The target is a DUF771 domain-containing protein from Enterococcus.

Target sequence: MFPQQKQSVTVDIQVDDAYWKEYADAYLKELFQHYLRPQFLTIADMEKITRRKRAWIMEYIVDDPYVRKNKLAKKDTDGKWIFDAENIRPFLKRLFDNLPDY

Starting binder sequence: SPEDMTKAERYAELKRLFPILIGLFDELISLRDRNEAAQFEDMDNGSEEVEAEIRSLRAQIAGVEAEIRSYYAAWQEISALL

Co-folded model of the target and the binder:
């Protein structure tokens, strides 16, 4: 009775703390990966998002006066285009909405 | 220092950090929603007031993100010792 009850209580306490930690680790990792996503998108990322090639992205996004004014697209030190991941998405939604209806 | 803590102190510190991190993520989500709304307003009718709000929101977002990274690094350091 006592050894099993004492062992059971001790094991349950240790498992509960370890179980909680594994849950909390996984939960915070998921939040971090989802919300602390890369702050920058590459041209390749933009091609996947828009389903358009580089030339289109240059003309309709990079060269757009709003994108330039708000610095949503920049060249990094290597000369590669990077985009503000958080703030480019509302622009993309508006861009689609403003395309001609035919 | 995390290496100087007992096992019980490490669990206690993780339990203290957890709600702080959850609260920071909640704040980040709220700020990002406000920033998105402000950006739509700015695209429709840009004004100095709206542009100032966007600058303020972006600064607050950056600050909350930095706090999350700092607290999460502390979490990971302690968690790795358990």
């Amino acid at each position: 009775m006592f050894p099993q009850q004492k062992q059971s209580v001790t094991v349950d306490i240790q498992v509960d703390d370890a179980y909680w930690k594994e849950y909390a680790d996984a939960y915070l990792k998921e939040l971090f990966q989802h919300y602390l996503r890369p702050q920058f998108l590459t041209i390749a990322d933009m091609e996947k998002i828009t389903r358009r090639k580089r030339a289109w992205i240059m003309e309709y996004i990079v060269d757009d006066p709003y994108v330039r004014k708000n610095k949503l697209a920049k060249k990094d030190t290597d000369g590669k285009w990077i985009f503000d991941a958080e703030n480019i998405r509302p622009f993309l939604k508006r861009l689609f909405d403003n395309l001609p209806d035919y | 220092s995390p290496e100087d803590m007992t096992k019980a102190e490490r669990y206690a510190e993780l339990k203290r950090l957890f709600p702080i991190l959850i609260g920071l993520f909640d704040e980040l989500i709220s700020l990002r929603d406000r920033n998105e709304a402000a950006q739509f307003e700015d695209m429709d009718n840009g004004s100095e007031e709206v542009e100032a709000e966007i600058r303020s929101l972006r600064a607050q977002i950056a600050g909350v993100e930095a706090e999350i990274r700092s607290y999460y690094a502390a979490w990971q350091e302690i968690s790795a010792l358990l």

All structures and effects on binding described here are computed predictions, not laboratory measurements.

What do D26E and Q39H do to the starting binder? The pair scores above it and becomes the running best. Binder position 26 has no stable contact with the target in either form. H39 keeps the glutamine's hydrogen bond to target N87 and its contact with P90, and adds a hydrogen bond to target Y66. Histidine's two ring nitrogens can link two polar partners, a plausible source of the gain, though neither mutation is tested alone.

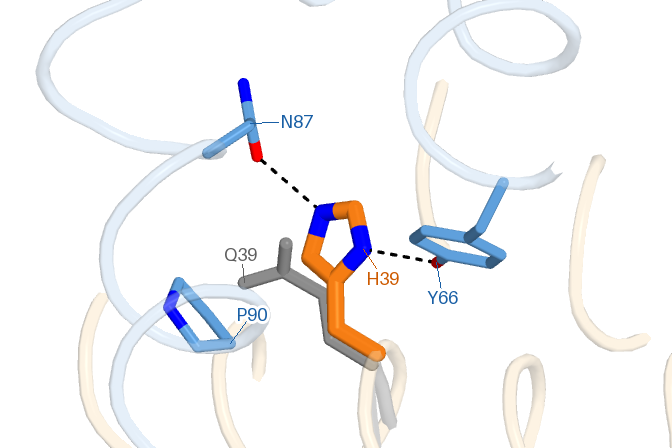
Q39H is shown near target Y66, N87 and P90, with the old side chain gray, the new one orange and target residues blue. Dashes in these pictures mark polar contacts in a single prediction; the text goes by what most predictions agree on, which may be fewer bonds.

How do D42T and E51P fare? They score level with the running best and are not kept. Both original acids form salt bridges with target K69, and D42 also hydrogen-bonds to target Y66. Neither replacement holds a contact, which suggests these links are dispensable.

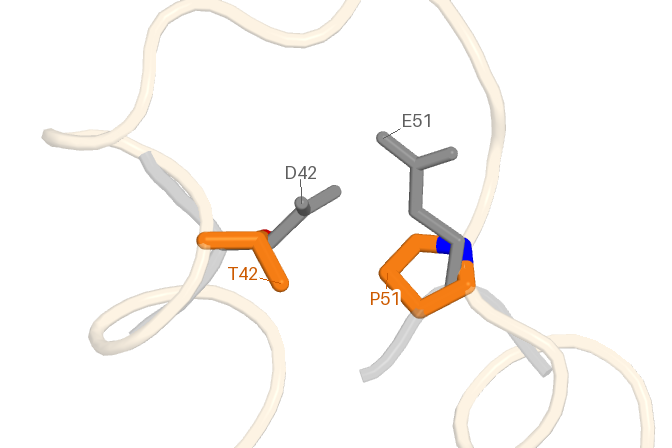
D42T and E51P are shown with the old binder laid onto the new pose.

What follows from F18Y and R32Y? The design scores about the same as the running best, which stays. Y18 still lies against target W20, A24 and L28, but loses Y27. Y32 keeps the hydrogen bond to the backbone of target Y35 and rests against that residue, while giving up a salt bridge to target E86. Tyrosine seems to cover much of each original role.

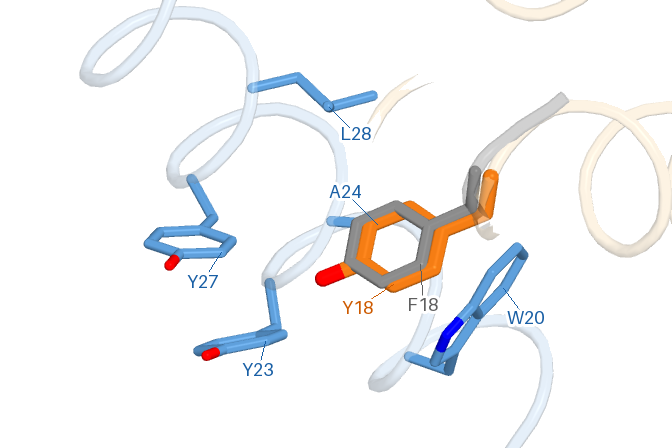
F18Y is shown among target W20, Y23, A24, Y27 and L28.

Does K7R make a difference? It scores on a par with the running best and is dropped. The charge is conserved, and neither side chain engages the target consistently from this early position in the first helix.

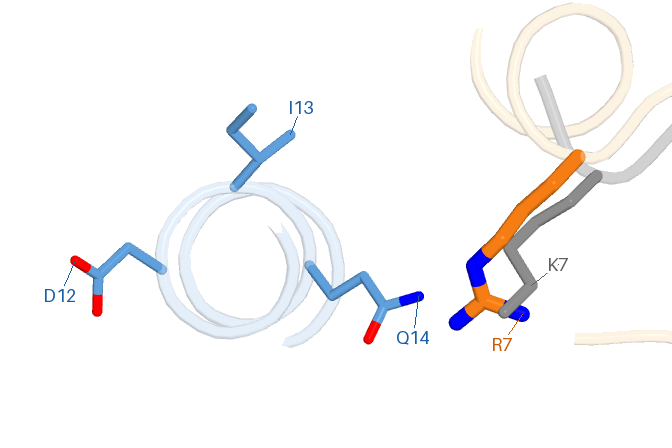
K7R is shown with target D12, I13 and Q14.

What happens with K15A and I29M? They score even with the running best and are set aside. Alanine loses the lysine's salt bridge to target D17 and most of its contact with target W20, while M29 meets target Y35 as isoleucine did. Unless the mutations offset each other, that salt bridge contributes little.

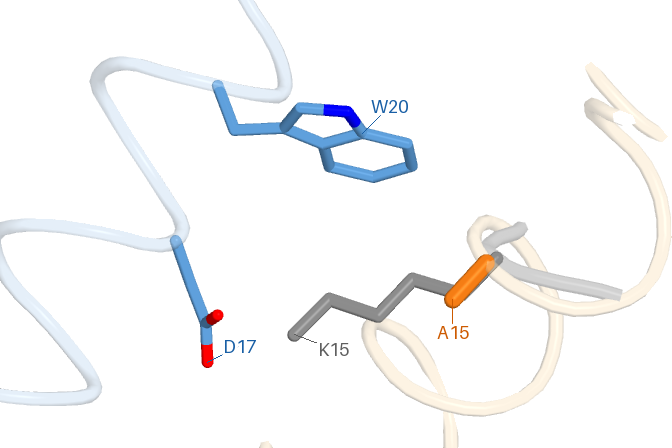
K15A is shown beside target D17 and W20.

Where do R32Q and V64T leave the design? It scores much like the running best, so neither is kept. Q32 loses the salt bridge to target E86, but its amide still hydrogen-bonds to the backbone of target Y35. Position 64, in the binder's second helix, makes no lasting contact either way. A positive charge at 32 appears optional here.

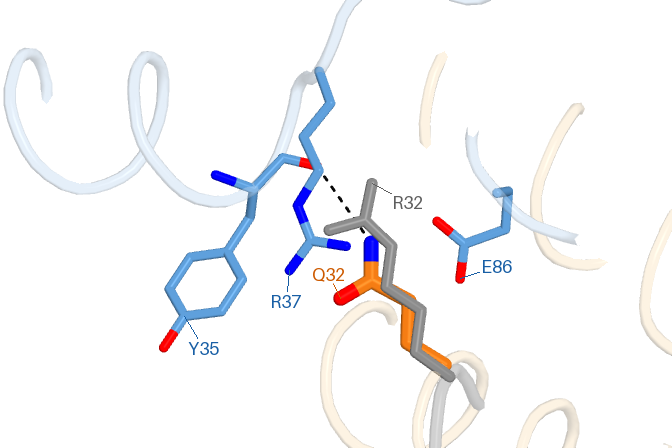
R32Q is shown with target Y35, R37 and E86.

How does the binder respond to E36D and R69E? This trial scores level with the running best and is not carried forward. The shorter D36 loses the salt bridge to target K93 and only grazes target E86 and P90. E69 stays against target F32 but leaves L36. Nearby, binder H39 gains contact with target Y66, which may offset some losses.

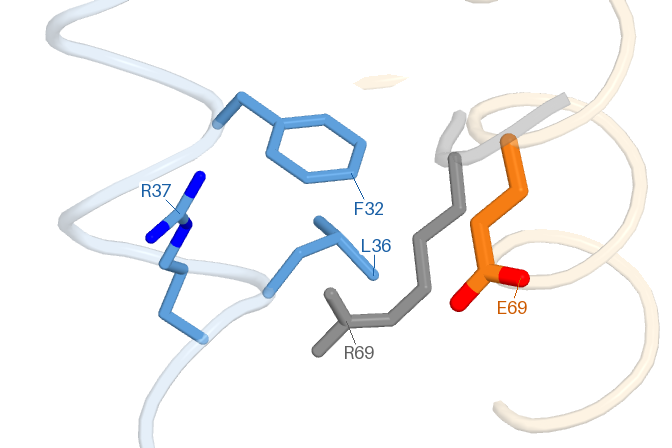
R69E is shown near target F32, L36 and R37.

What if R32Q comes with S79M? The pair scores about the same as the running best and is dropped. Q32 again retains only the backbone hydrogen bond to target Y35. Near the binder's end, M79 lies against target K21 and D25, to which serine hydrogen-bonded. The added packing may make up for those bonds.

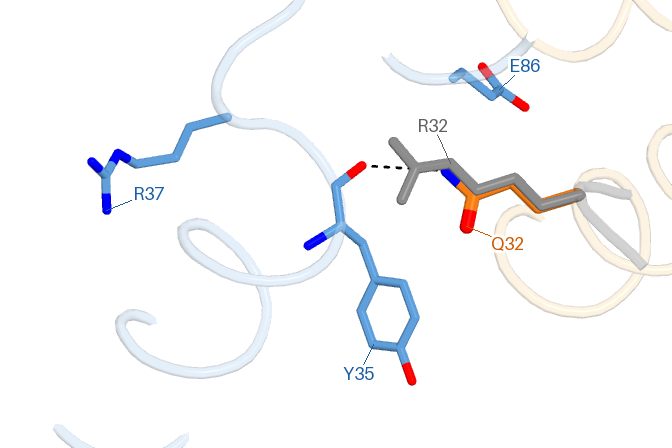
R32Q is shown beside target Y35, R37 and E86.

What is the effect of L28M and L82F? They score alongside the running best, which stands. Binder M28 settles against target Y35, which leucine only brushed, and the terminal F82 touches target K21 just as leucine did. These modest differences bring no evident benefit.

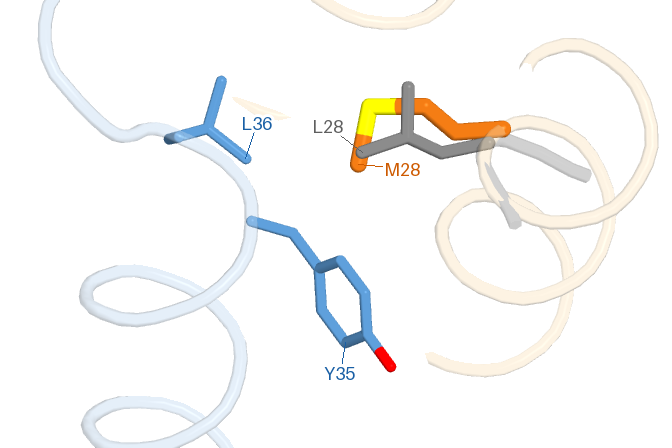
L28M is shown with target Y35 and L36.

How do F25R and E65K compare? Together they score above the running best, and both are carried forward. F25 sat among target L31, F32, Y35 and L36; R25 keeps contact with L31 and Y35 and adds a hydrogen bond to the latter. K65 still touches target L36, but forms a salt bridge with target E86, where glutamate had put two negative charges close together. Turning repulsion into attraction is a likely contributor, although the trial cannot divide the credit.

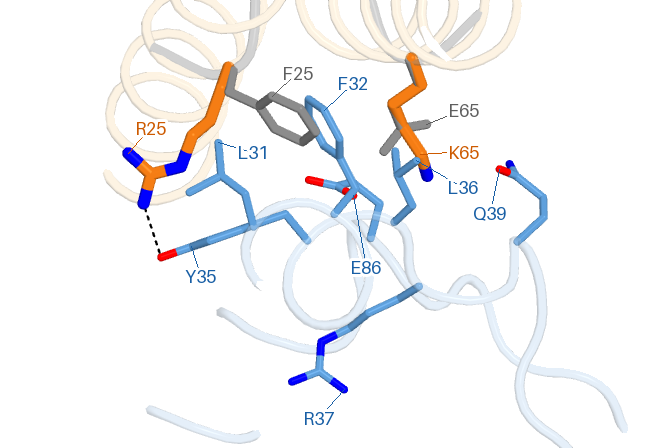
F25R and E65K are shown with target L31, F32, Y35, L36, R37, Q39 and E86.

What does F18D do? It scores below the running best and is discarded. The phenylalanine ring spans target W20, A24, Y27 and L28, whereas aspartate reaches only W20. Binder Y11 and L14 also lose contact with target K21. Since tyrosine was tolerated here, this hydrophobic patch probably favors a large ring over a small charged group that is costly to remove from water.

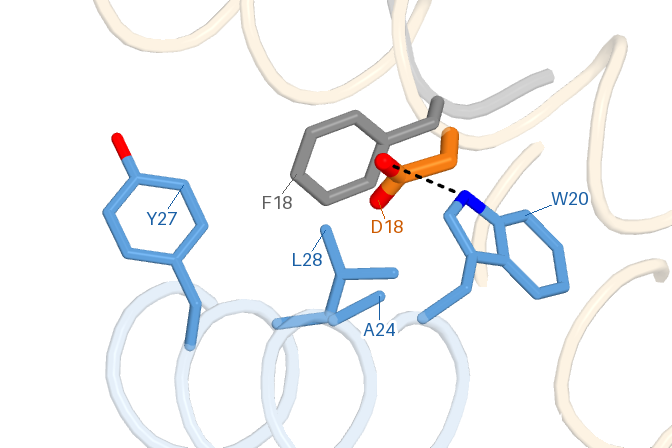
F18D is shown among target W20, A24, Y27 and L28.

What comes of L28W and F40Q? The result scores below the running best, so neither stays. Binder W28 leans on target Y35, while Q40 trades aromatic contact with target K93 and R94 for hydrogen bonds to R94 and the backbone of target P90. Binder R32 also loses its links to target Y35 and E86. Crowding by tryptophan or loss of the ring at 40 could be responsible; the new hydrogen bonds do not compensate.

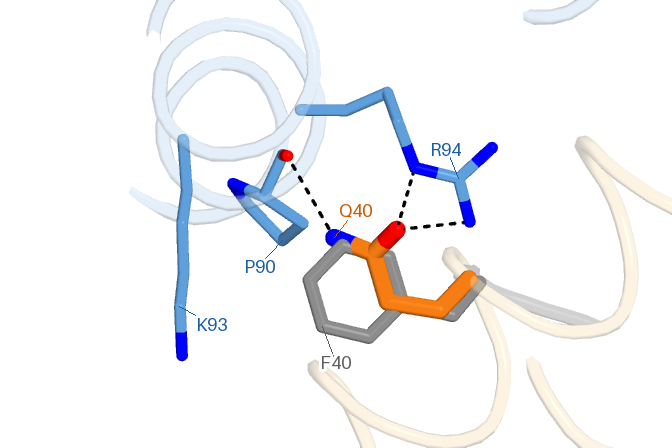
F40Q is shown near target P90, K93 and R94.

Does L21A change anything? It scores even with the running best and is not adopted. Leucine contacts target L28 and F32, while alanine only skims L28. Binder Y71 picks up contact with that same target leucine, perhaps making up for the smaller side chain.

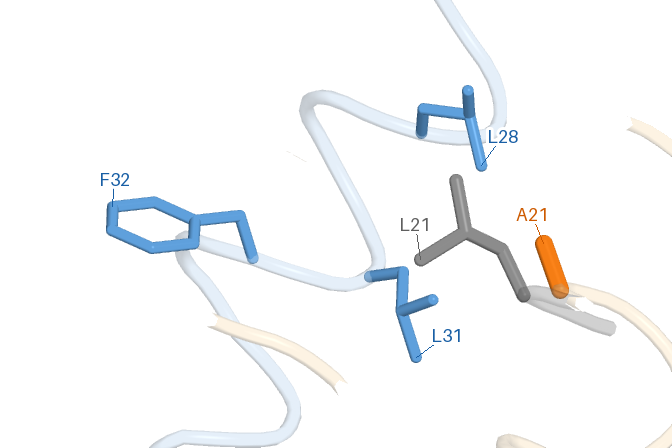
L21A is shown with target L28, L31 and F32.

How do R32K and N35D turn out? They score below the running best and are dropped. K32 keeps the salt bridge to target E86 but loses the backbone hydrogen bond to target Y35, which tyrosine and glutamine preserved. Binder R25 loses its hold on Y35 too. D35 gives up the hydrogen bond to target N87, and its charge may be unwelcome near target E86. Either mutation could account for the drop.

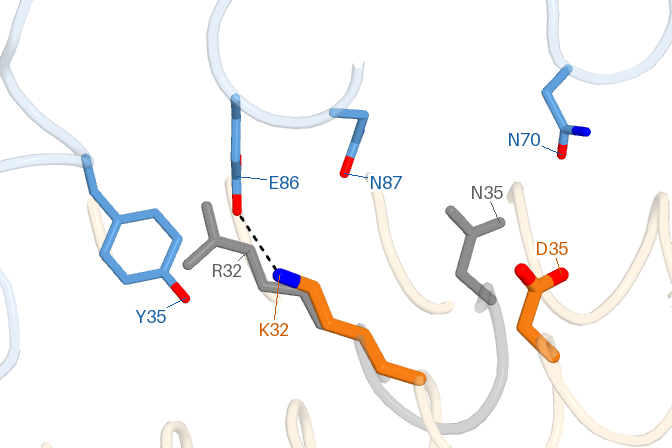
R32K and N35D are shown with target Y35, N70, E86 and N87.

What about Y11K? It scores on a par with the running best and is not retained. Tyrosine lies across target D17, A18 and K21; lysine reaches only D17, but forms a salt bridge there, apparently an even trade. Binder R25 and R32 also lose their hydrogen bonds to target Y35, so those bonds alone are unlikely to explain the previous outcome.

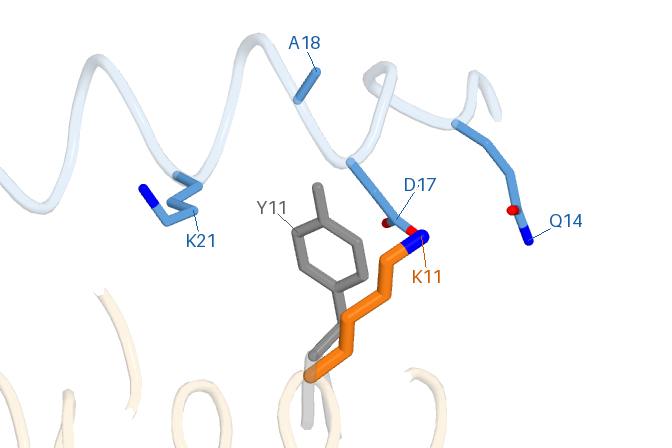
Y11K is shown beside target Q14, D17, A18 and K21.

Where does I29K land? It scores above the running best and takes its place. Isoleucine at this stage has no persistent target contact, and lysine only brushes target Y35. Binder L28 gains contact with Y35, while binder R32 loses some with target E86. These small shifts do not clearly explain the gain, though lysine may suit a position with so little to bury against the target.

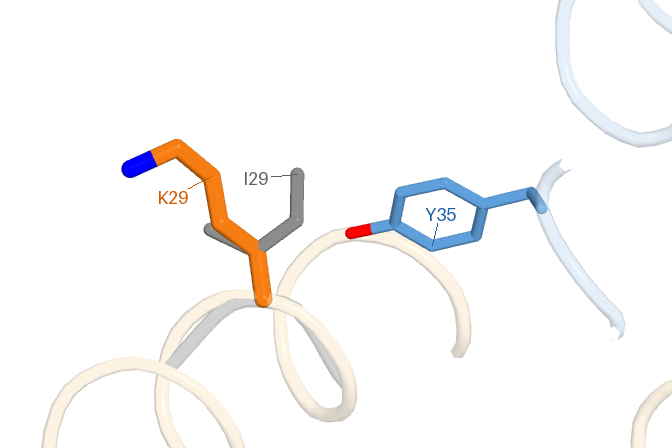
I29K is shown near target Y35.

What does K15R bring? It scores about the same as the running best, so lysine stays. Both long, positive side chains form a salt bridge with target D17 and lie along target W20, and they appear interchangeable.

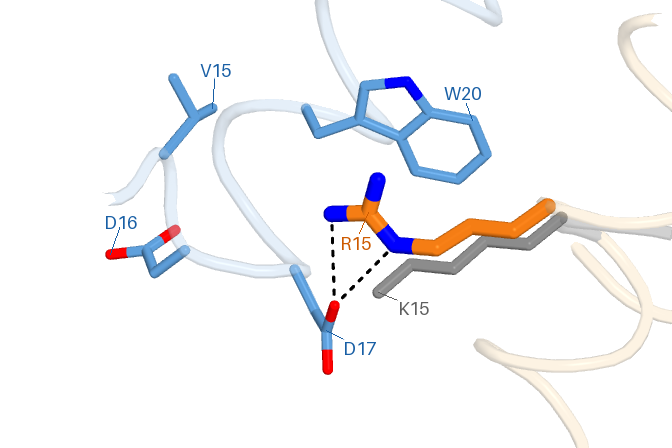
K15R is shown with target V15, D16, D17 and W20.

The overall best design carries F25R, D26E, I29K, Q39H and E65K. It scores far above the starting binder, and its interface is predicted with confidence.

Final binder sequence: SPEDMTKAERYAELKRLFPILIGLREELKSLRDRNEAAHFEDMDNGSEEVEAEIRSLRAQIAGVKAEIRSYYAAWQEISALL

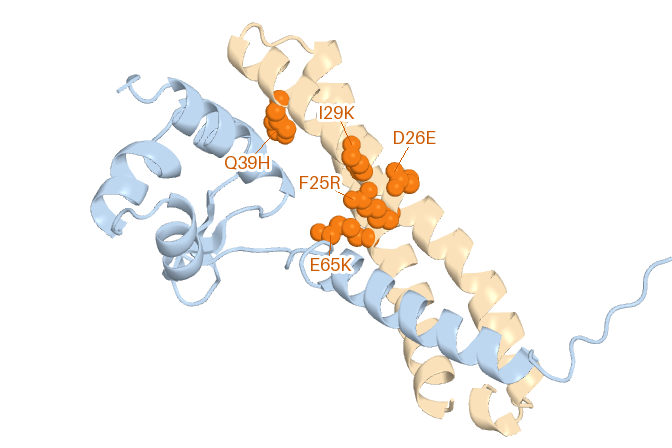
The final complex is shown with the target pale blue, the binder pale orange and the side chains that differ from the start as orange spheres.

Against this target, the predictions favor a binder that covers the hydrophobic stretch from target W20 to L36 with large side chains. An aromatic ring at binder position 18 has the clearest support. Binder L14, I22, I68, Y72 and W75 share this surface, and binder M43 covers a second patch at target Y66, P90 and F91, although no trial varies them.

Around that core, the predictions favor matched polar groups on the binder: histidine at 39 between target Y66 and N87, lysine at 65 opposite target E86, and arginine at 25 along target Y35. Each arrived as part of a pair; only lysine at 29 improves the design as a single mutation. Binder position 32 accepts arginine, glutamine or tyrosine, all of which reach the backbone of target Y35, while the salt bridges to target D17 and K69 appear optional.

The predictions disfavor aspartate at binder position 18, the pairing of L28W with F40Q, and the pairing of R32K with N35D. Keeping the binder's F18, L28, R32, N35 and F40 is therefore the cautious choice.